# Substitutions in a minibinder against a SUKH-3 domain-containing protein

The target was a SUKH-3 domain-containing protein.

Target sequence: MGCGPSVLEALGLAGWTAGRKIATAGWGQQLTDAGFELNDVALGVWGEFGELTIKSSSVRVPGSSLHIDPVDVCIDSAEEASSLRRRYAENYSPLGMWSVQFRSYIAASGRVVAVGPNWLWPLGSTFVEALAYVVDGDGGVNRAEQADWLANCLPGR

Starting binder sequence: GEELKEKYKKAYEEGDAEELLKLIKEMVKKGILTKDDVNSIFPGVLEKKEEEIDEKDQESLNVLAILIYQMILN

Structure prediction before any mutation:
């Protein structure tokens, strides 16, 4: 799949092996019921990498992780995904949790982002690039893009 | 104010999680940061003792620390 050696090592430590496929049929229904429009890229990623926690290499500072669990992420998050679609003109599906607490989404193009209350953090233009970022990092550079359209819509803010 | 920012930059560059949390709490106490801003990124962090930061907390603190660093870098 075009992964560098450090990413392959991190995947192996997380429990990934070539040809991995888990049962995700129940996930599709749960996500559809939660109001998400599924895409083939997300389905592929869920099937190959679902339930894994991919951790940064031991030399990455600051450290990072990505836990693939779209069912957990879909709880109360359909409006975030709708906002991403309106902003970037493509459908985003739940992916998992970046750095433990931040919901992440994957687009039909393969673009992966993490979302905070008023910021968006691009993890990669493809899932493989997002894994490389999680595992190898970029020296702690702040990638956050201001997303006031998420945080400052409430009265009195 | 400037002394606190310099301590923060040093702790950030060294990856000193305990010192970073200590300084974040001091910035909130002094009104440089609000509790709401900090809690929106890492709920509950202000109630944790610096020595209680575990591996999972460290990752969320890393994101918080990066965002705060951007805020104080003028």

All structures and outcomes described here were computed, and none rests on a binding measurement.

## Leu73Phe

The Leu73Phe variant was a better predicted binder than the starting design and became the current lead. Neither side chain at this position in the binder's fourth helix made a steady target contact, so any benefit was probably indirect. The pose shifted: binder Ile41 came to rest against target Trp121, and binder Gln70 gained contact with target Arg143 and a hydrogen bond to the Ala144 backbone. Binder Glu59 lost its contacts with target Ser64 and Ser65.

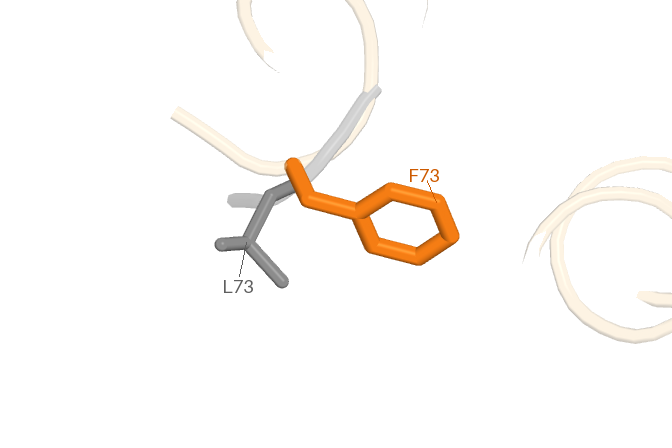
Leu73Phe with the old binder laid onto the new pose, in the close-up colours of gray for the old side chain, orange for the new and blue for target residues, none of which lies near enough to appear here. The close-ups each come from a single predicted structure, whose polar contacts are dashed; only those that persist from model to model count as bonds in the text.

## Asp57Glu + Ile66Glu

Asp57Glu + Ile66Glu, both in the fourth helix, was predicted to be advantageous, and the pair was carried forward. Binder position 57 had no steady target contact before or after. Binder Ile66 had only grazed target Arg60, Pro62 and Tyr133, whereas Glu66 hydrogen-bonded to Tyr133, despite lying near the like-charged target Asp138. Binder Ile41 also gained contact with target Phe102. A carboxylate is a good partner for a tyrosine hydroxyl, but this variant could not apportion the gain between its substitutions.

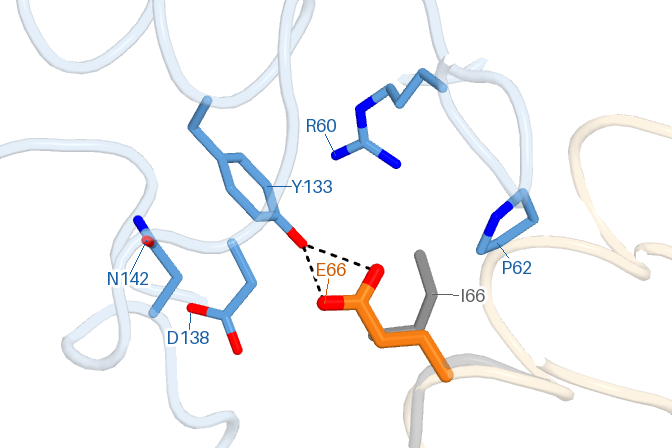
Ile66Glu with target Arg60, Pro62, Tyr133, Asp138 and Asn142.

## Gln70His

Gln70His gave a much poorer predicted binder than the current lead. Binder Gln70, in the fourth helix, had hydrogen-bonded to the backbone of target Asn142 and Ala144 and lain against Arg143. Histidine only rested against Asn142. Its rigid ring probably could not place polar groups along this target loop as the flexible glutamine did.

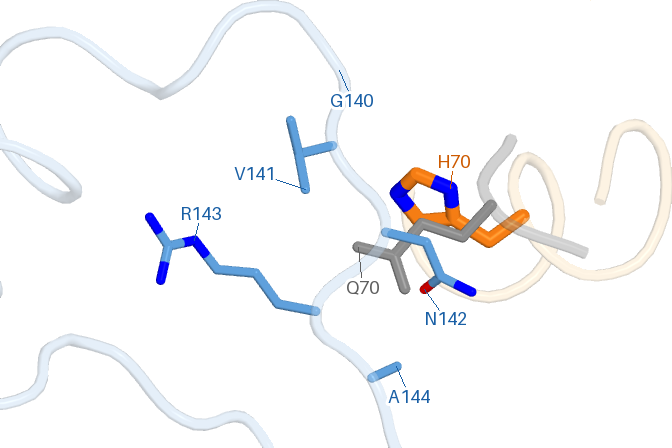
Gln70His beside target Gly140, Val141, Asn142, Arg143 and Ala144.

## Glu66Ala

Glu66Ala was predicted to be strongly damaging. Binder Ala66 touched target Trp121 and made a backbone hydrogen bond to Asn142, but the bond to Tyr133 was gone. Binder Ile41 also lost contact with target Trp119 and Trp121. Removing the charge near target Asp138 evidently did not compensate, suggesting that the glutamate contributed more than it cost.

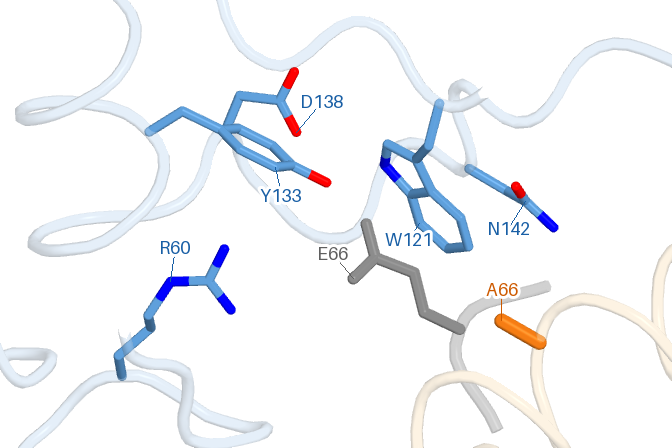
Glu66Ala with target Arg60, Trp121, Tyr133, Asp138 and Asn142.

## Glu59Lys

With Glu59Lys, the design became a far poorer predicted binder. In the current lead, this fourth-helix glutamate hydrogen-bonded to target Ser65 and Ser99 and packed against Ser99 and Val100. The variant could not be placed reliably on the target, so no lysine contacts could be assigned. A longer, positive side chain unable to accept hydrogen bonds may have been ill suited to this serine-lined site.

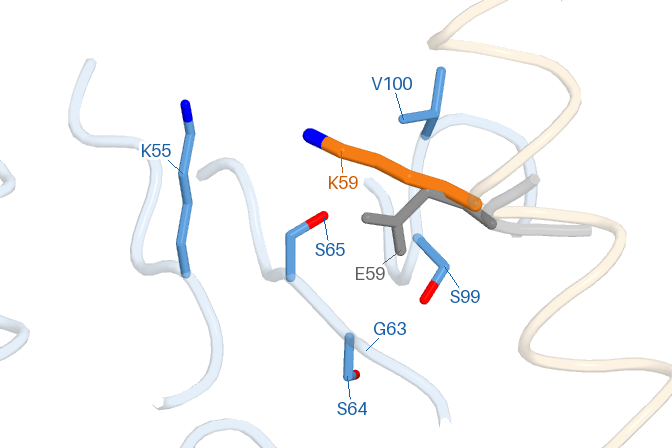
Glu59Lys with target Lys55, Gly63, Ser64, Ser65, Ser99 and Val100.

## Tyr12Asn + Glu66Asp

The combination Tyr12Asn + Glu66Asp was predicted to be highly damaging. Binder Tyr12, in the first helix, had lain against target Pro62, and binder Glu66 had bonded to target Tyr133. Neither replacement kept a steady target contact. Asparagine offers no ring to stack on proline, and aspartate, one methylene shorter than glutamate, may have fallen short of the tyrosine. Either substitution, or both, could have caused the decline.

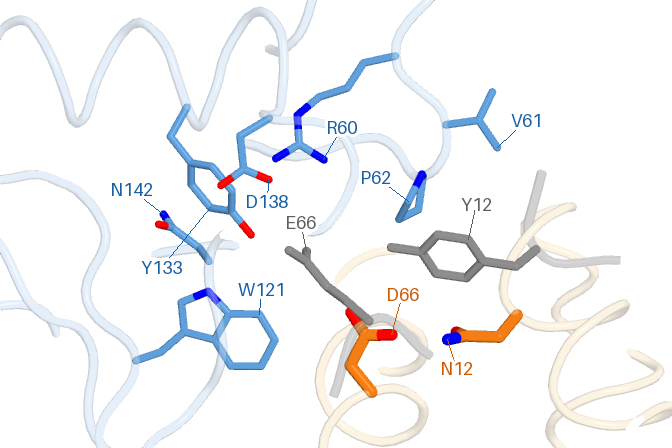
Tyr12Asn + Glu66Asp with target Arg60, Val61, Pro62, Trp121, Tyr133, Asp138 and Asn142.

## Glu66Gln

The Glu66Gln variant was a poorer predicted binder than the current lead. Binder Gln66 retained the hydrogen bond to target Tyr133 and added packing against Pro62 and Trp121, although binder Ile41 lost its own contact with Trp121. The decline was smaller than with alanine, consistent with some value in reaching Tyr133. Because glutamine matches glutamate in length, the remaining deficit suggested that the negative charge also mattered.

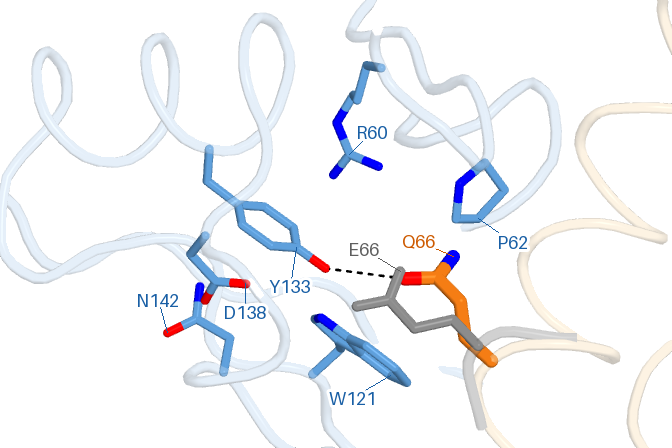
Glu66Gln with target Arg60, Pro62, Trp121, Tyr133, Asp138 and Asn142.

## Gln70Thr

Substituting Gln70Thr produced a much poorer predicted binder. Binder Thr70 only brushed target Asn142, giving up the glutamine's hydrogen bonds to the target backbone and its contact with Arg143. Threonine is short and branches close to the main chain. Together with the histidine result, this implied that polarity alone was insufficient and that the loop favored a long, flexible amide.

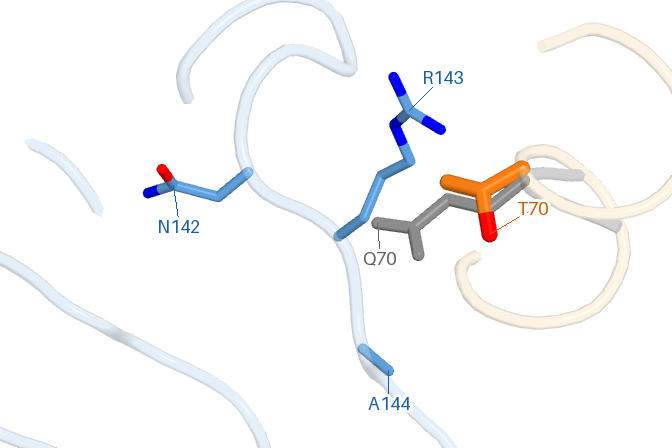
Gln70Thr beside target Asn142, Arg143 and Ala144.

## Ser40Phe

A large loss in predicted binding followed Ser40Phe, in the binder's third helix. The serine had hydrogen-bonded to target Asn118 and Trp119, whereas phenylalanine lay against Gly116 and Pro117. The neighboring binder Ile41 lost its packing on target Trp119 and Trp121. The bulky ring may have displaced this helix from the tryptophans, in addition to removing a hydroxyl.

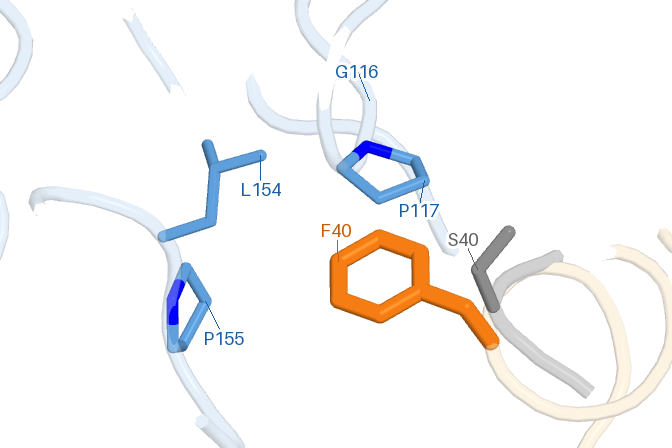
Ser40Phe with target Gly116, Pro117, Leu154 and Pro155, the old binder being laid onto the new pose.

## Gly15Val

Gly15Val, in a binder loop, was predicted to be severely damaging. Valine packed against target Val61, which glycine had hardly reached, while hydrogen bonds from binder Ser40 to target Asn118 and from binder Glu59 to target Ser99 disappeared. The new contact did not explain the result. Loop glycines often adopt backbone angles that valine accommodates poorly, so local strain was one possibility.

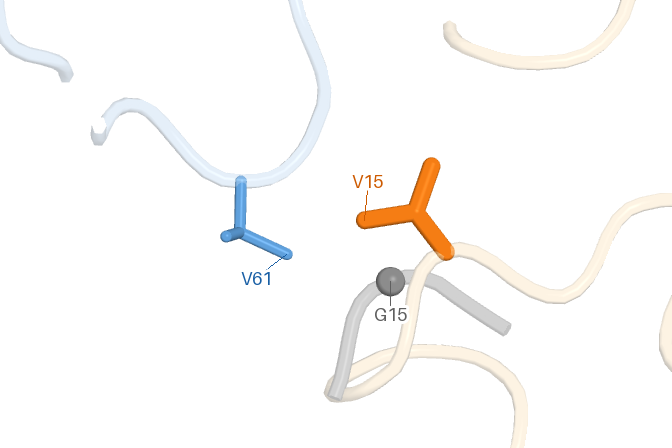
Gly15Val next to target Val61.

## Leu67Phe

Leu67Phe yielded a better predicted binder, which became the current lead. In the fourth helix, binder Leu67 had contacted target Trp119, whereas Phe67 packed against Trp121 and Ala144. Binder Glu66 and Gln70 also settled against target Trp121, and the backbone of binder Ser40 bonded to target Trp119. The broad aromatic ring probably covered this hydrophobic surface more fully. The gain came despite loss of the same Ser40 and Glu59 bonds as in Gly15Val, suggesting that those were dispensable, and of binder Ile41's contact with target Trp121.

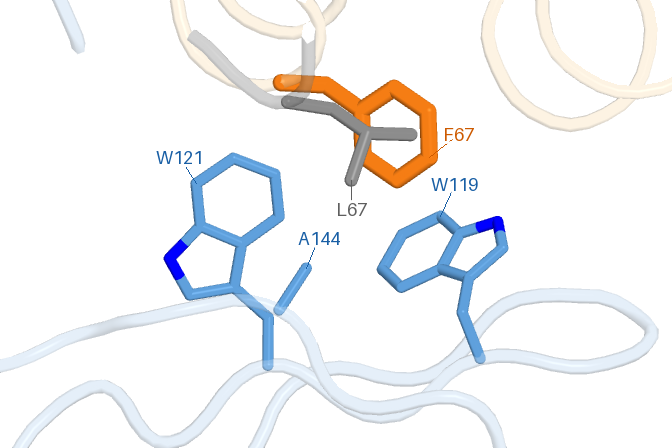
Leu67Phe with target Trp119, Trp121 and Ala144.

## Glu66Gln, repeated

Made on the updated lead, Glu66Gln was predicted to be strongly damaging. Here binder Glu66 had formed a salt bridge with target Arg60, besides packing on Trp121 and bonding to Tyr133. Glutamine kept the latter contacts and added Pro62, but a neutral amide cannot form a salt bridge. That loss plausibly explained the larger penalty in this background and supported a need for both length and negative charge.

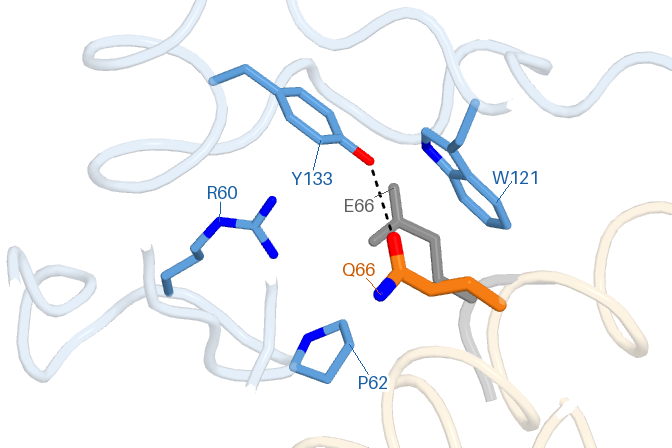
Glu66Gln with target Arg60, Pro62, Trp121 and Tyr133.

## Tyr12Ser

The Tyr12Ser variant was a far poorer predicted binder. Binder Ser12 only skimmed target Val61 and Pro62, and a new contact between binder Glu13 and target Val61 did not make up for it. As with asparagine earlier, a small polar residue lost the tyrosine's packing on Pro62. This single substitution pointed more directly to the value of the ring.

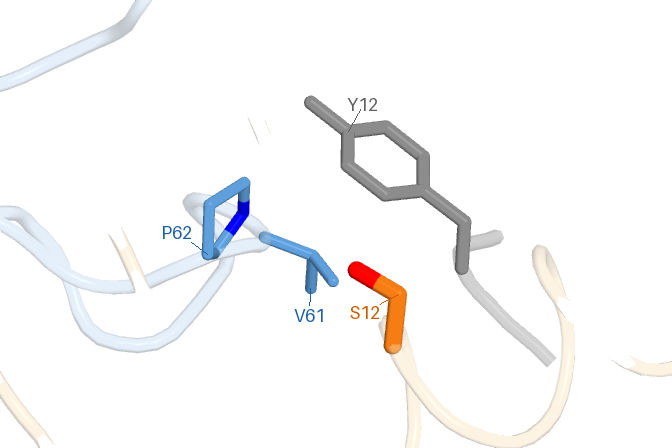
Tyr12Ser beside target Val61 and Pro62.

## Ile41Phe

Ile41Phe was predicted to be advantageous and was adopted into the current lead. In the third helix, binder Ile41 had packed only against target Trp119, while Phe41 reached both Trp119 and Trp121. Binder Gln70 also gained contact with target Gly140. The larger ring appeared to span the tryptophans, restoring a Trp121 contact that had been lost with Leu67Phe.

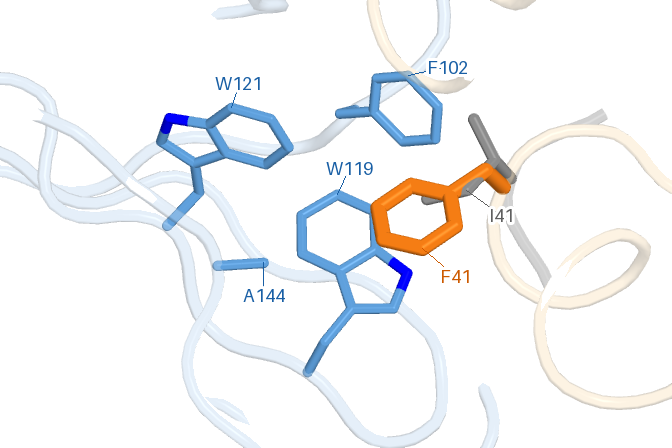
Ile41Phe with target Phe102, Trp119, Trp121 and Ala144.

## Val63Tyr

Val63Tyr left the design a much poorer predicted binder. Binder Val63, in the fourth helix, had nestled among target Trp98, Phe102 and Trp121. No dependable pose emerged for the tyrosine variant, leaving its contacts unknown. This aromatic pocket probably had room for a compact hydrophobic side chain but not for a large ring bearing a hydroxyl.

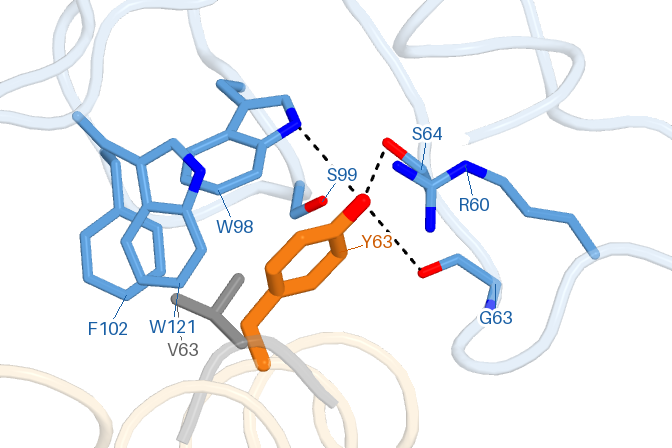
Val63Tyr with target Arg60, Gly63, Ser64, Trp98, Ser99, Phe102 and Trp121.

## Glu13Leu

Glu13Leu was predicted to be tolerated, with essentially no change, and the current lead was retained. Both side chains at this first-helix position made only glancing contact with target Val61, which probably explained the indifference to their chemistry. Binder Glu59 regained its hydrogen bond to target Ser99 without an evident benefit.

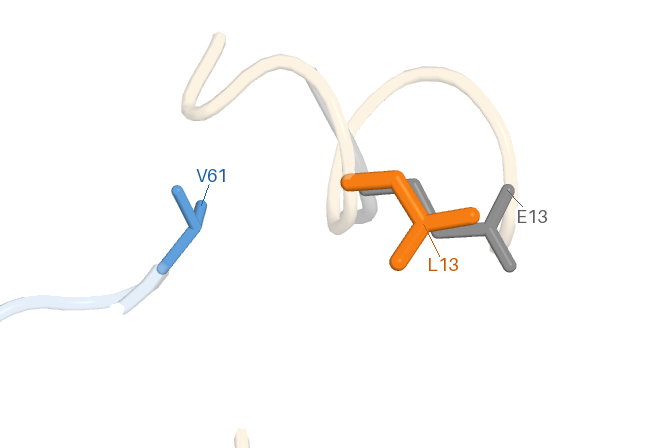
Glu13Leu next to target Val61.

## Final design

The best design carried Ile41Phe + Asp57Glu + Ile66Glu + Leu67Phe + Leu73Phe. It was a far better predicted binder than the starting design, with a confidently modelled interface.

Final binder sequence: GEELKEKYKKAYEEGDAEELLKLIKEMVKKGILTKDDVNSFFPGVLEKKEEEIDEKEQESLNVLAEFIYQMIFN

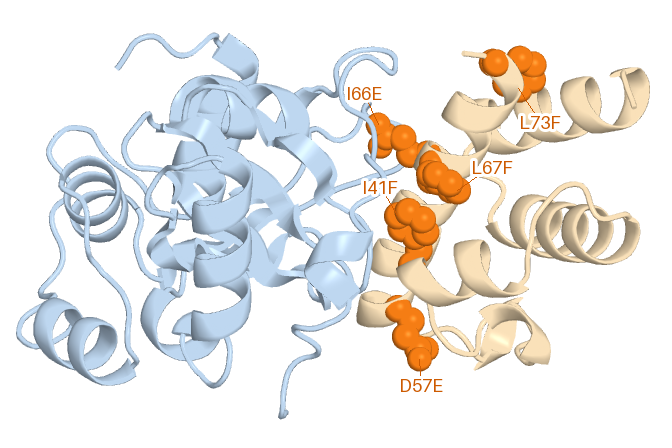
The final complex, with the target in pale blue, the binder in pale orange and side chains that differ from the start as orange spheres.

## What the predictions favored

The predictions favored hydrophobic coverage of the target's aromatic patch, with size matched to position. Phenylalanines at binder positions 41 and 67 packed around target Trp121, while a compact Val63 fitted among target Trp98, Phe102 and Trp121. Binder Tyr12 supplied a ring against target Pro62, and a small Ser40 sat beside target Trp119.

Around this patch, the favored polar residues were binder Glu59 at target Ser65, Gln70 along the backbone at target Asn142, and Glu66 within reach of target Tyr133. The Glu66 salt bridge to target Arg60 appeared in only some models and was not among the final contacts. Binder Lys56, Ser60 and Asn62 also met the target, at Val100, Gln101 and Pro62–Gly63 respectively, but were never varied.

The predictions argued against large rings at binder positions 40 and 63, lysine at 59, valine in place of Gly15, small polar residues at 12, histidine or threonine at 70, and shortening or neutralizing Glu66.